Substitutions in a nanobody modelled against a DUF2188 domain protein

The starting design is a 120-residue nanobody with no well-defined position on its target, a DUF2188 domain-containing protein from Halobacteriales. All structures and effects described here come from computer prediction, and none has been confirmed by experiment.

Target sequence: MSDSTTEPTRVWLVERTYSDDEQNLVILTYATTDGTRYSRKERALTSFTDVRETTAAIDADPGSVGPVEDPERRERYAAEASRMAEKHDPDDAI

Starting nanobody: EVQLVESGGGLVQPGGSLTLSCAASGFTSIIIGMAWYRQAPGKKRELVAGVVRGGGTNYMDSVKGRFTISRDNAKNSVYLQMNSLRAEDTAVYYCAAIEGPLRAPLRLYWGQGTLVTVSS

Predicted starting complex, target first:
Amino acid sequence: MSDSTTEPTRVWLVERTYSDDEQNLVILTYATTDGTRYSRKERALTSFTDVRETTAAIDADPGSVGPVEDPERRERYAAEASRMAEKHDPDDAI
Amino acid sequence: EVQLVESGGGLVQPGGSLTLSCAASGFTSIIIGMAWYRQAPGKKRELVAGVVRGGGTNYMDSVKGRFTISRDNAKNSVYLQMNSLRAEDTAVYYCAAIEGPLRAPLRLYWGQGTLVTVSS
């Protein structure tokens, strides 16, 4: 059982956006270093730590990752995830 | 263009009080959060207190009950009221702000810092 379908997937922070000013939501997007898979988290902005205590990477459960369908997005995510992985340990706060 | 200007630092005796102020200008979209960090010589910069859009606040444990963060949304300003100051509060205090343009990446900005020295 060494394939990625049953093990957590290491994903790196590639986007952090403010998505809805009525609901006060922050969206955190993580991706694999090849840019082919992503994990998206929504958080209500209730404290400053909801934004600044984000780690450079997480280990996402298989059910929480999906394919990146857009080739342009794949390239962008691969570049940013690789940059994060080169510059940071996974548990570095970003 | 974007500026965070801190003020209010200085020399104060243990047990004393000080108010730090930070004024933000030059932003083109909403500021969703502001915070105070501090850095003592030889130490890592650490989050002291933060406040976000909607009013939520957070504090590091060692300052709870002694420090109060507040924000004037009309002026894009944040304040840190520091009471019962201790020698270990001595540090350069930095204002930080997060600009959150709708459906776009967050932008993080820092001020130049203001020195707080707690000494008899």

Residues are numbered sequentially along each chain, not by an antibody scheme. Every substitution is made in the nanobody, and each round builds on and is compared with the current lead, the best design up to that point.

Round 1. Aspartate goes in place of Leu102 and proline in place of Leu108, both in CDR3. Neither leucine has assignable contacts, since the starting pose is uncertain. The predicted effect is positive, and the variant becomes the current lead. Asp102 hydrogen-bonds to the backbone of target Asp20, while Pro108 makes no consistent contact. The new bond may help locate the loop, but the effects of the two substitutions cannot be separated.

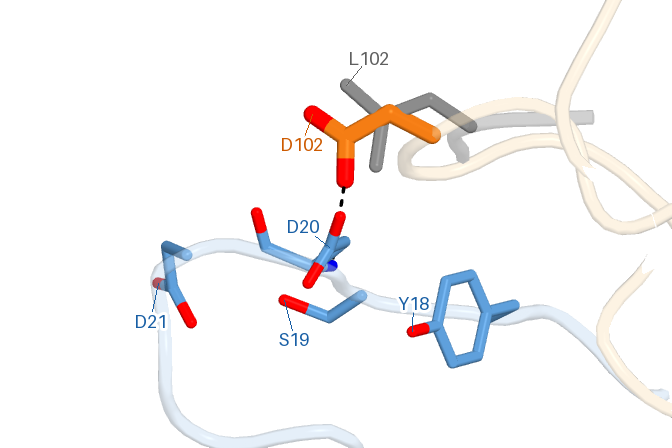
Aspartate in place of Leu102 near target Tyr18, Ser19, Asp20 and Asp21, with the old side chain gray, the new one orange and target residues blue. In every panel, a dashed line is a polar contact in that particular model; the text follows the consensus of the predictions, so the two can differ.

Round 2. Proline is tried in place of Asp102, which bonds to the backbone of target Asp20. The result is a predicted loss, and the lead stands. The nanobody no longer docks reliably, perhaps because proline has no hydrogen-bonding side chain and restricts the shape of the loop.

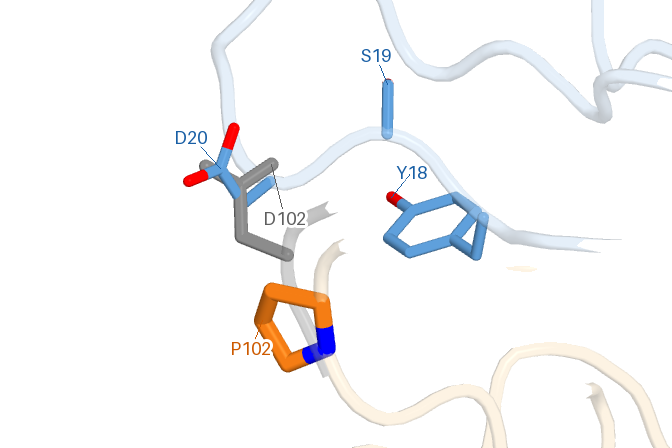
Proline in place of Asp102, near target Tyr18, Ser19 and Asp20.

Round 3. Glutamate goes in place of Ile32, a CDR1 residue resting against target Tyr18 and Leu45. This is predicted to destabilize the complex greatly, so isoleucine stays. No clear pose emerges. A likely reason is the cost of stripping water from a carboxylate to set it against a largely nonpolar patch.

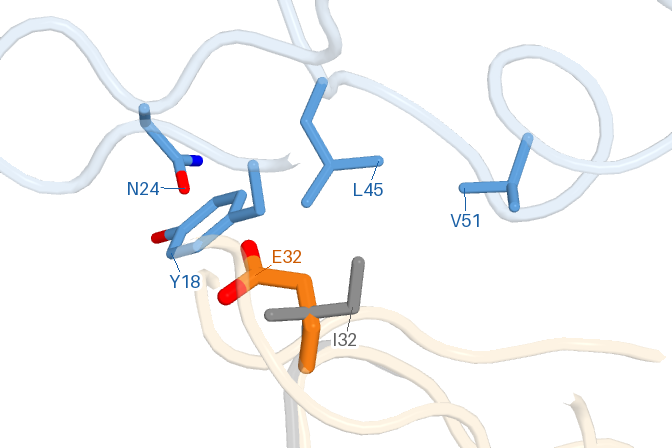
Glutamate in place of Ile32, overlaid on the earlier pose with target Tyr18, Asn24, Leu45 and Val51.

Round 4. Isoleucine is put in place of Ala35, whose methyl group in CDR1 meets target Phe48. A large predicted loss follows, and alanine is kept. The variant cannot be placed with confidence, which suggests that a bulkier, branched side chain crowds the space occupied by the phenyl ring.

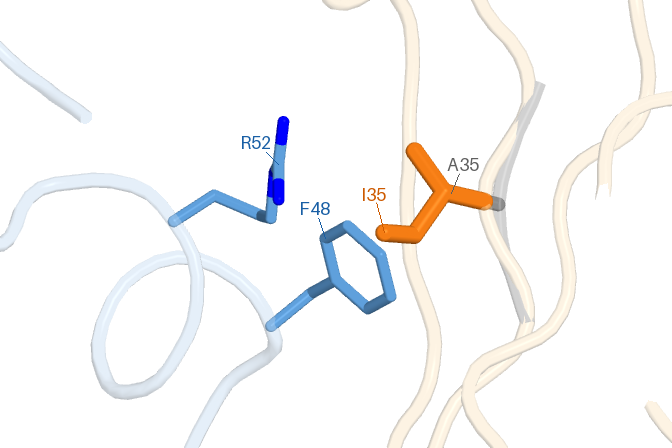
Isoleucine in place of Ala35, overlaid on the earlier pose with target Phe48 and Arg52.

Round 5. This round combines lysine in place of Asn58 with asparagine in place of Ala104. Asn58, in CDR2, lies against target Ser47 and Phe48 and hydrogen-bonds to the latter's backbone, while Ala104, in CDR3, grazes target Arg16, Thr17 and Tyr18. The predicted effect is strongly negative, and neither is retained. The pose becomes uncertain. Loss of the Asn58 bond or crowding at position 104 could each be responsible.

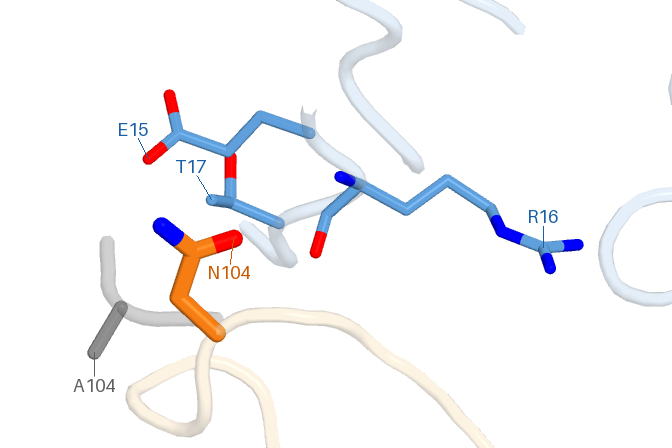
Asparagine in place of Ala104, overlaid on the earlier pose with target Glu15, Arg16 and Thr17.

Round 6. Histidine goes in place of Asp102, the partner of the target's Asp20 backbone, and leucine in place of Ala104, which skims target residues 16 to 18. Together they bring a large predicted loss and are dropped. The model finds no dependable arrangement. Both side chains are larger than before, and either might hold CDR3 away from the target strand.

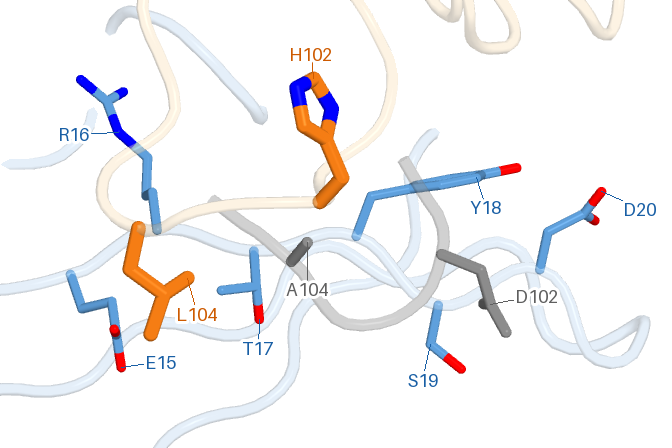
Leucine in place of Ala104 and histidine in place of Asp102, overlaid on the earlier pose with target Glu15 through Asp20.

Round 7. CDR2 receives proline in place of Arg53 and tryptophan in place of Asn58. Arg53 hydrogen-bonds to target Tyr18 and forms a salt bridge with target Asp20, and Asn58 engages target Ser47 and Phe48. The pair is predicted to destabilize the complex severely, leaving the lead unchanged. Docking is unresolved. Lost polar contacts, a constrained backbone and the bulk of the indole are all possible causes.

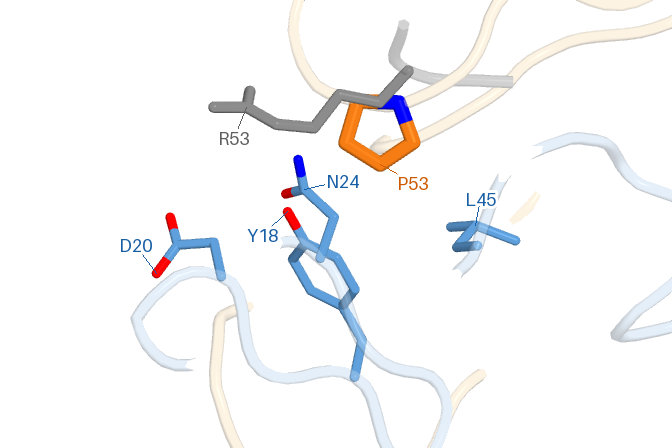
Proline in place of Arg53, near target Tyr18, Asp20, Asn24 and Leu45.

Round 8. Phenylalanine is tried in place of Ile30, a CDR1 residue that leans on target Tyr18. The predicted loss is large, and isoleucine remains. Although aromatic rings often pair well, this variant has no settled pose. The longer, flat side chain may fit poorly where the compact isoleucine sits.

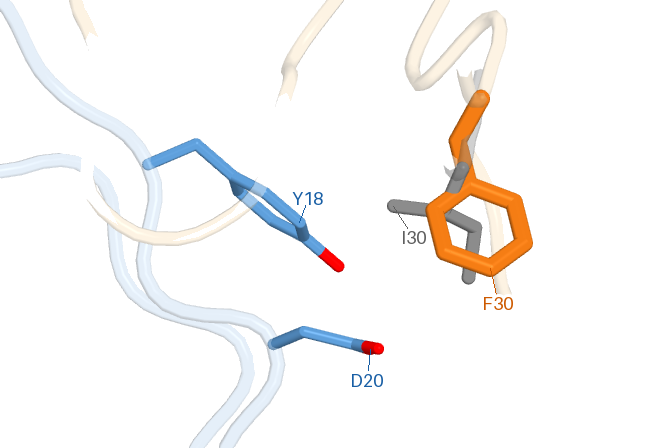
Phenylalanine in place of Ile30, near target Tyr18 and Asp20.

Round 9. CDR3 takes tryptophan in place of Pro101 and glutamate in place of Ala104. The proline only brushes target Tyr18, and the alanine lightly meets target residues 16 to 18. The predicted effect is strongly negative, and both substitutions are discarded. There is no reliable pose to interpret, but residues with little direct contact may still matter by shaping a loop or by being small.

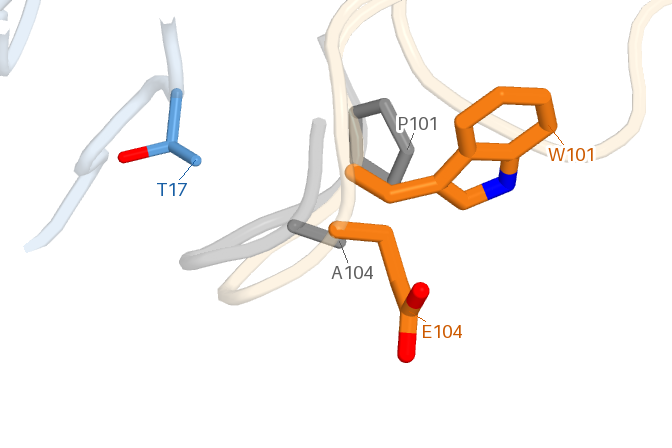
Glutamate in place of Ala104 and tryptophan in place of Pro101, overlaid on the earlier pose with target Thr17.

Round 10. Glutamine goes in place of Ala35, beside target Phe48, and asparagine in place of Arg103. This CDR3 arginine pairs backbone to backbone with target Tyr18, hydrogen-bonds to target Ser19 and forms a salt bridge with target Asp21. The outcome is a large predicted loss, so the lead holds. The complex loses its defined geometry. Crowding at position 35 would agree with round 4, though removing the arginine's reach and charge could matter as much.

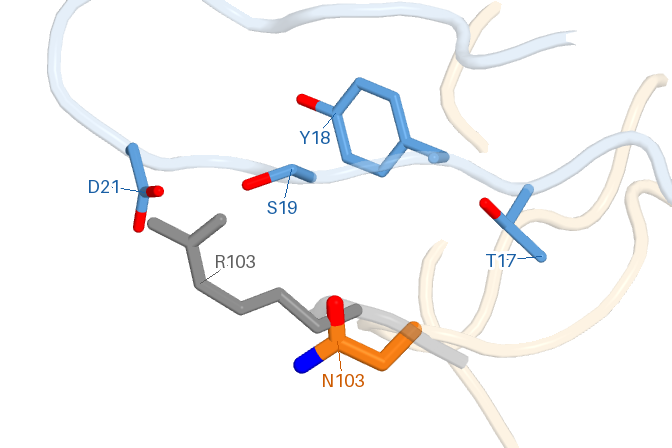
Asparagine in place of Arg103, near target Thr17, Tyr18, Ser19 and Asp21.

Round 11. Leucine is put in place of Gly100, a CDR3 residue in marginal contact with target Tyr18. The predicted effect is negative, and the substitution is not kept. Leu100 lies against target Arg16, Thr17 and Tyr18, and the nanobody shifts. Ile32 reaches target Val51, and Arg53 trades its hydrogen bond to target Tyr18 for packing. However, Asp102 loses its bond to target Asp20, Asn58 stops resting on target Ser47, and Arg103 approaches the like-charged target Arg76. These costs plausibly outweigh the added packing.

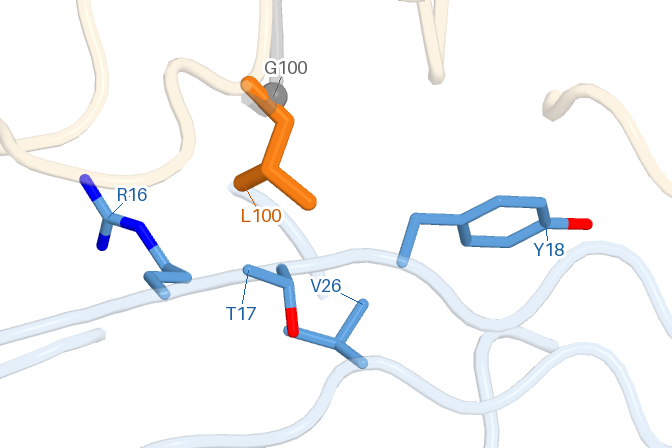
Leucine in place of Gly100 near target Arg16, Thr17, Tyr18 and Val26, with the old nanobody overlaid on the new pose.

Round 12. Methionine goes in place of Gly100, at the edge of target Tyr18, and leucine in place of Pro108, which has no lasting contact. The pair is predicted to stabilize the complex greatly and gives the new current lead. Met100 lies along target Arg16, Thr17 and Tyr18 and extends to target Val26, while Leu108 finds no regular partner. As the pose moves, Ile32 gains target Val51 and the Pro101 backbone bonds to target Arg16. Arg53 now rests on target Tyr18, giving up its hydrogen bond and salt bridge, and Asn58 loses its packing against target Ser47. Flexible, unbranched methionine may suit a recess that leucine does not fill, although restoring Leu108 could also help the loop.

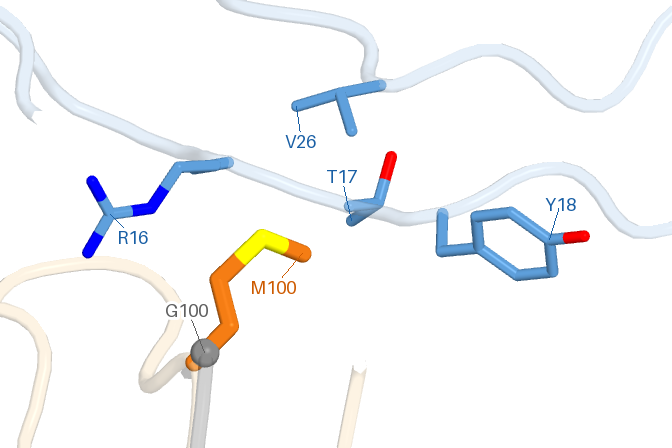
Methionine in place of Gly100 near target Arg16, Thr17, Tyr18 and Val26, with the old nanobody overlaid on the new pose.

Round 13. Phenylalanine is tried in place of Leu106, a CDR3 residue nestled among target Arg16, Arg52 and Glu53. A large predicted loss results, and leucine stays. The ring touches target Arg16 and Val51 but no longer Arg52 or Glu53. Leucine probably fits the aliphatic stems of these charged residues better than a rigid ring does.

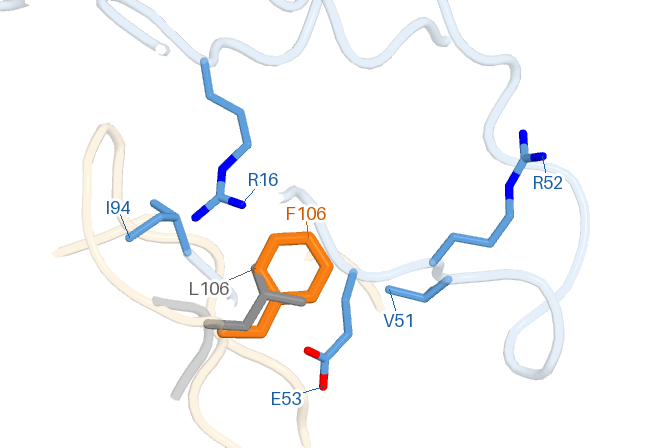
Phenylalanine in place of Leu106, near target Arg16, Val51, Arg52, Glu53 and Ile94.

Round 14. Proline goes in place of Ile32, which now covers target Tyr18, Leu45 and Val51, and glycine in place of Ala104, whose backbone now bonds to target Arg16. The predicted effect is strongly negative, and neither is carried forward. Pro32 retains only target Val51, while Gly104 keeps the backbone bond. Asn58 regains its packing against target Ser47, but Val52 parts from target Thr46 and Phe48, and Met100 from target Thr17. Thinner hydrophobic packing is a likely cause, and the flexibility of glycine may add to it.

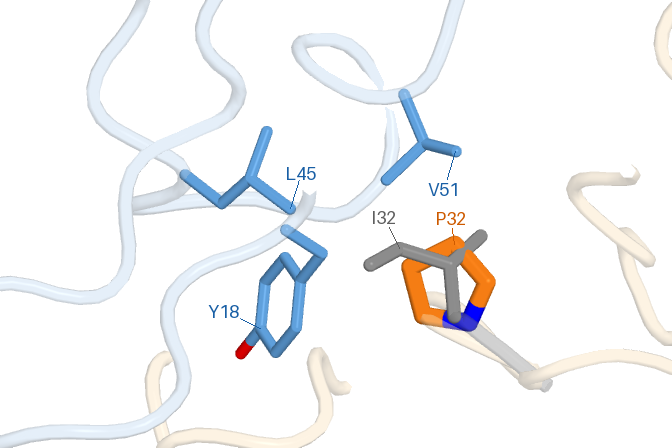
Proline in place of Ile32, near target Tyr18, Leu45 and Val51.

Round 15. Leucine is put in place of the nanobody's Val51, a CDR2 residue just touching target Phe48, and aspartate in place of Pro105, which sits against target Ile94 from CDR3. The combination is predicted to destabilize the complex substantially and is set aside. Leu51 still only grazes target Phe48. Asp105 forms a salt bridge with target Arg83 but lies near the like-charged target Glu80. Although Asn58 and Ile98 gain contacts, Pro101 and Asp102 lose their backbone bonds to target Arg16, and Arg103 leaves target Val14. This suggests a disturbed CDR3, though neither substitution is tested alone.

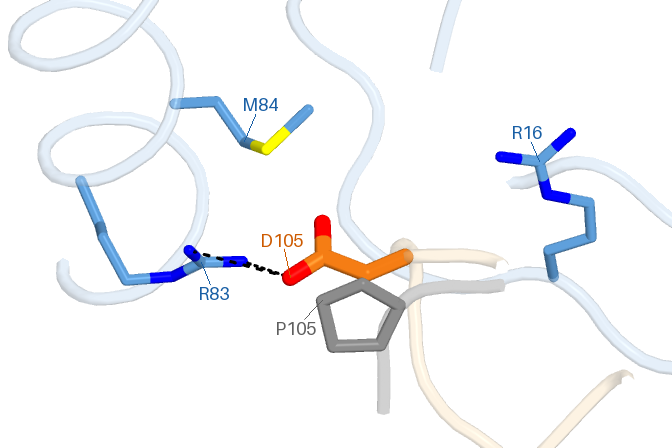
Aspartate in place of Pro105 near target Arg16, Arg83 and Met84, with the old nanobody overlaid on the new pose.

Round 16. Tyrosine is tried in place of Leu106, the neighbour of target Arg16, Arg52 and Glu53. The result is a predicted loss, milder than with phenylalanine, and the lead is unchanged. Tyr106 meets target Arg16, Val51 and Arg52 but misses Glu53. Keeping the contact with target Arg52 may explain why this ring costs less.

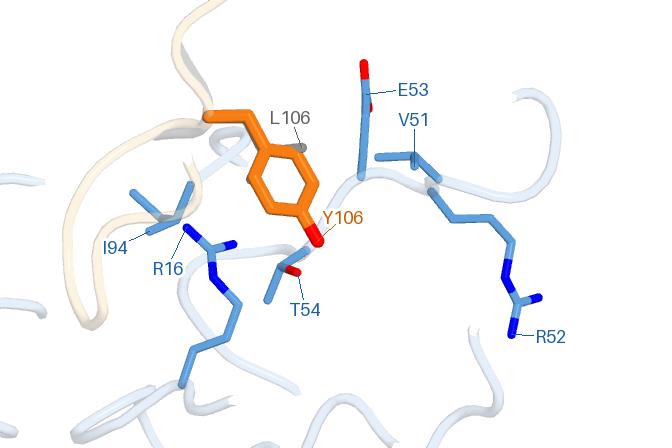
Tyrosine in place of Leu106, near target Arg16, Val51 through Thr54, and Ile94.

Round 17. Valine goes in place of Met100, which spans target Arg16, Thr17, Tyr18 and Val26. The predicted loss is large, so methionine is retained. The nanobody no longer has a well-supported position. Valine is probably too short to reach target Val26, and together with round 11 this suggests that length and shape matter here as well as hydrophobicity.

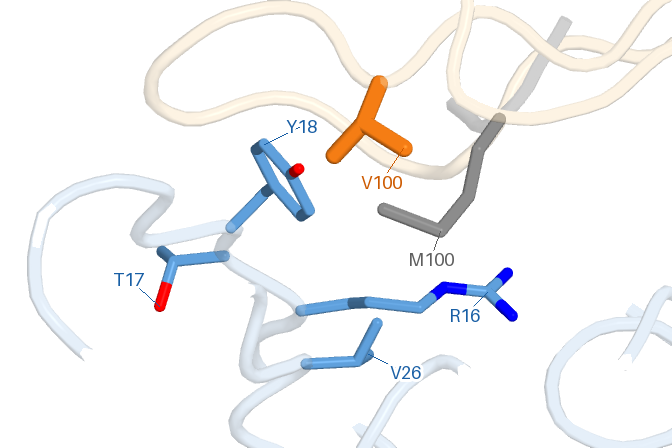
Valine in place of Met100, near target Arg16, Thr17, Tyr18 and Val26.

Round 18. Serine is put in place of Asp102, which in the current lead lies against target Arg16 and pairs with it backbone to backbone. This brings a predicted gain, and the variant becomes the current lead. Ser102 preserves the pairing and adds a side-chain hydrogen bond to the backbone of target Arg16, while Arg103 gains a bond to the backbone of target Val14. The likely advantage is that a small hydroxyl can donate a hydrogen bond, which a charged carboxylate cannot.

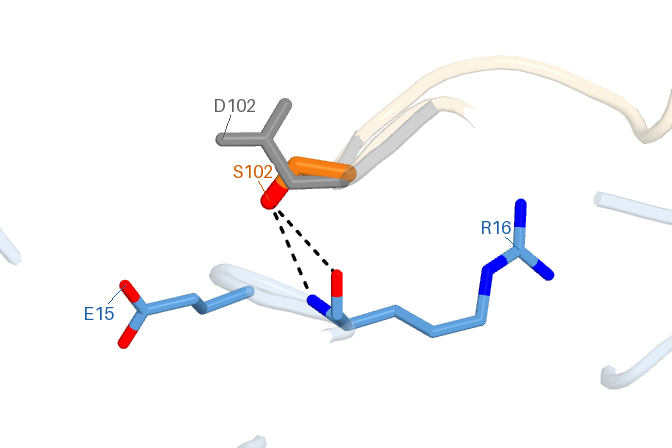
Serine in place of Asp102, near target Glu15 and Arg16.

The best design overall is that of round 18: EVQLVESGGGLVQPGGSLTLSCAASGFTSIIIGMAWYRQAPGKKRELVAGVVRGGGTNYMDSVKGRFTISRDNAKNSVYLQMNSLRAEDTAVYYCAAIEMPSRAPLRLYWGQGTLVTVSS

It differs from the start only by methionine in place of Gly100 and serine in place of Leu102, yet it shows a large predicted gain and a confidently modelled interface.

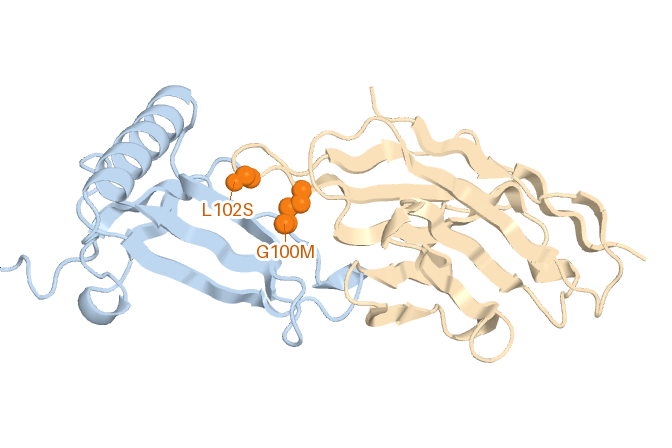
The whole final complex, with the target pale blue, the nanobody pale orange and the side chains that differ from the start as orange spheres.

Against this target, the predictions favor a CDR3 that runs closely along the strand from target Val14 to Tyr18. That means a long, flexible hydrophobic side chain at nanobody position 100, reaching target Val26, and a small hydrogen-bond donor at 102. The backbones of Pro101, Ser102 and Ala104 bond to target Arg16, Arg103 forms a salt bridge with target Glu80, and Pro105 meets target Ile94. At position 106, leucine is preferred to either aromatic residue tried.

The predictions also favor covering two hydrophobic areas. Around target Tyr18, Leu45 and Val51, the isoleucines at nanobody positions 30 and 32 provide aliphatic packing, with Arg53 also against the tyrosine. Target Phe48 is surrounded by the nanobody's Ala35, Val52 and Ile98 and its framework residues Tyr37 and Leu47, while Asn58 bonds to its backbone. The clearest things to avoid are a ring at 30 or 106, negative charge at 32, bulk at 35, shorter branched side chains at 100 and proline at 102. Variants altered at 51, 53, 58, 101, 103, 104 and 105 also show predicted losses, but those substitutions come only in pairs, so the individual needs of these positions are less certain.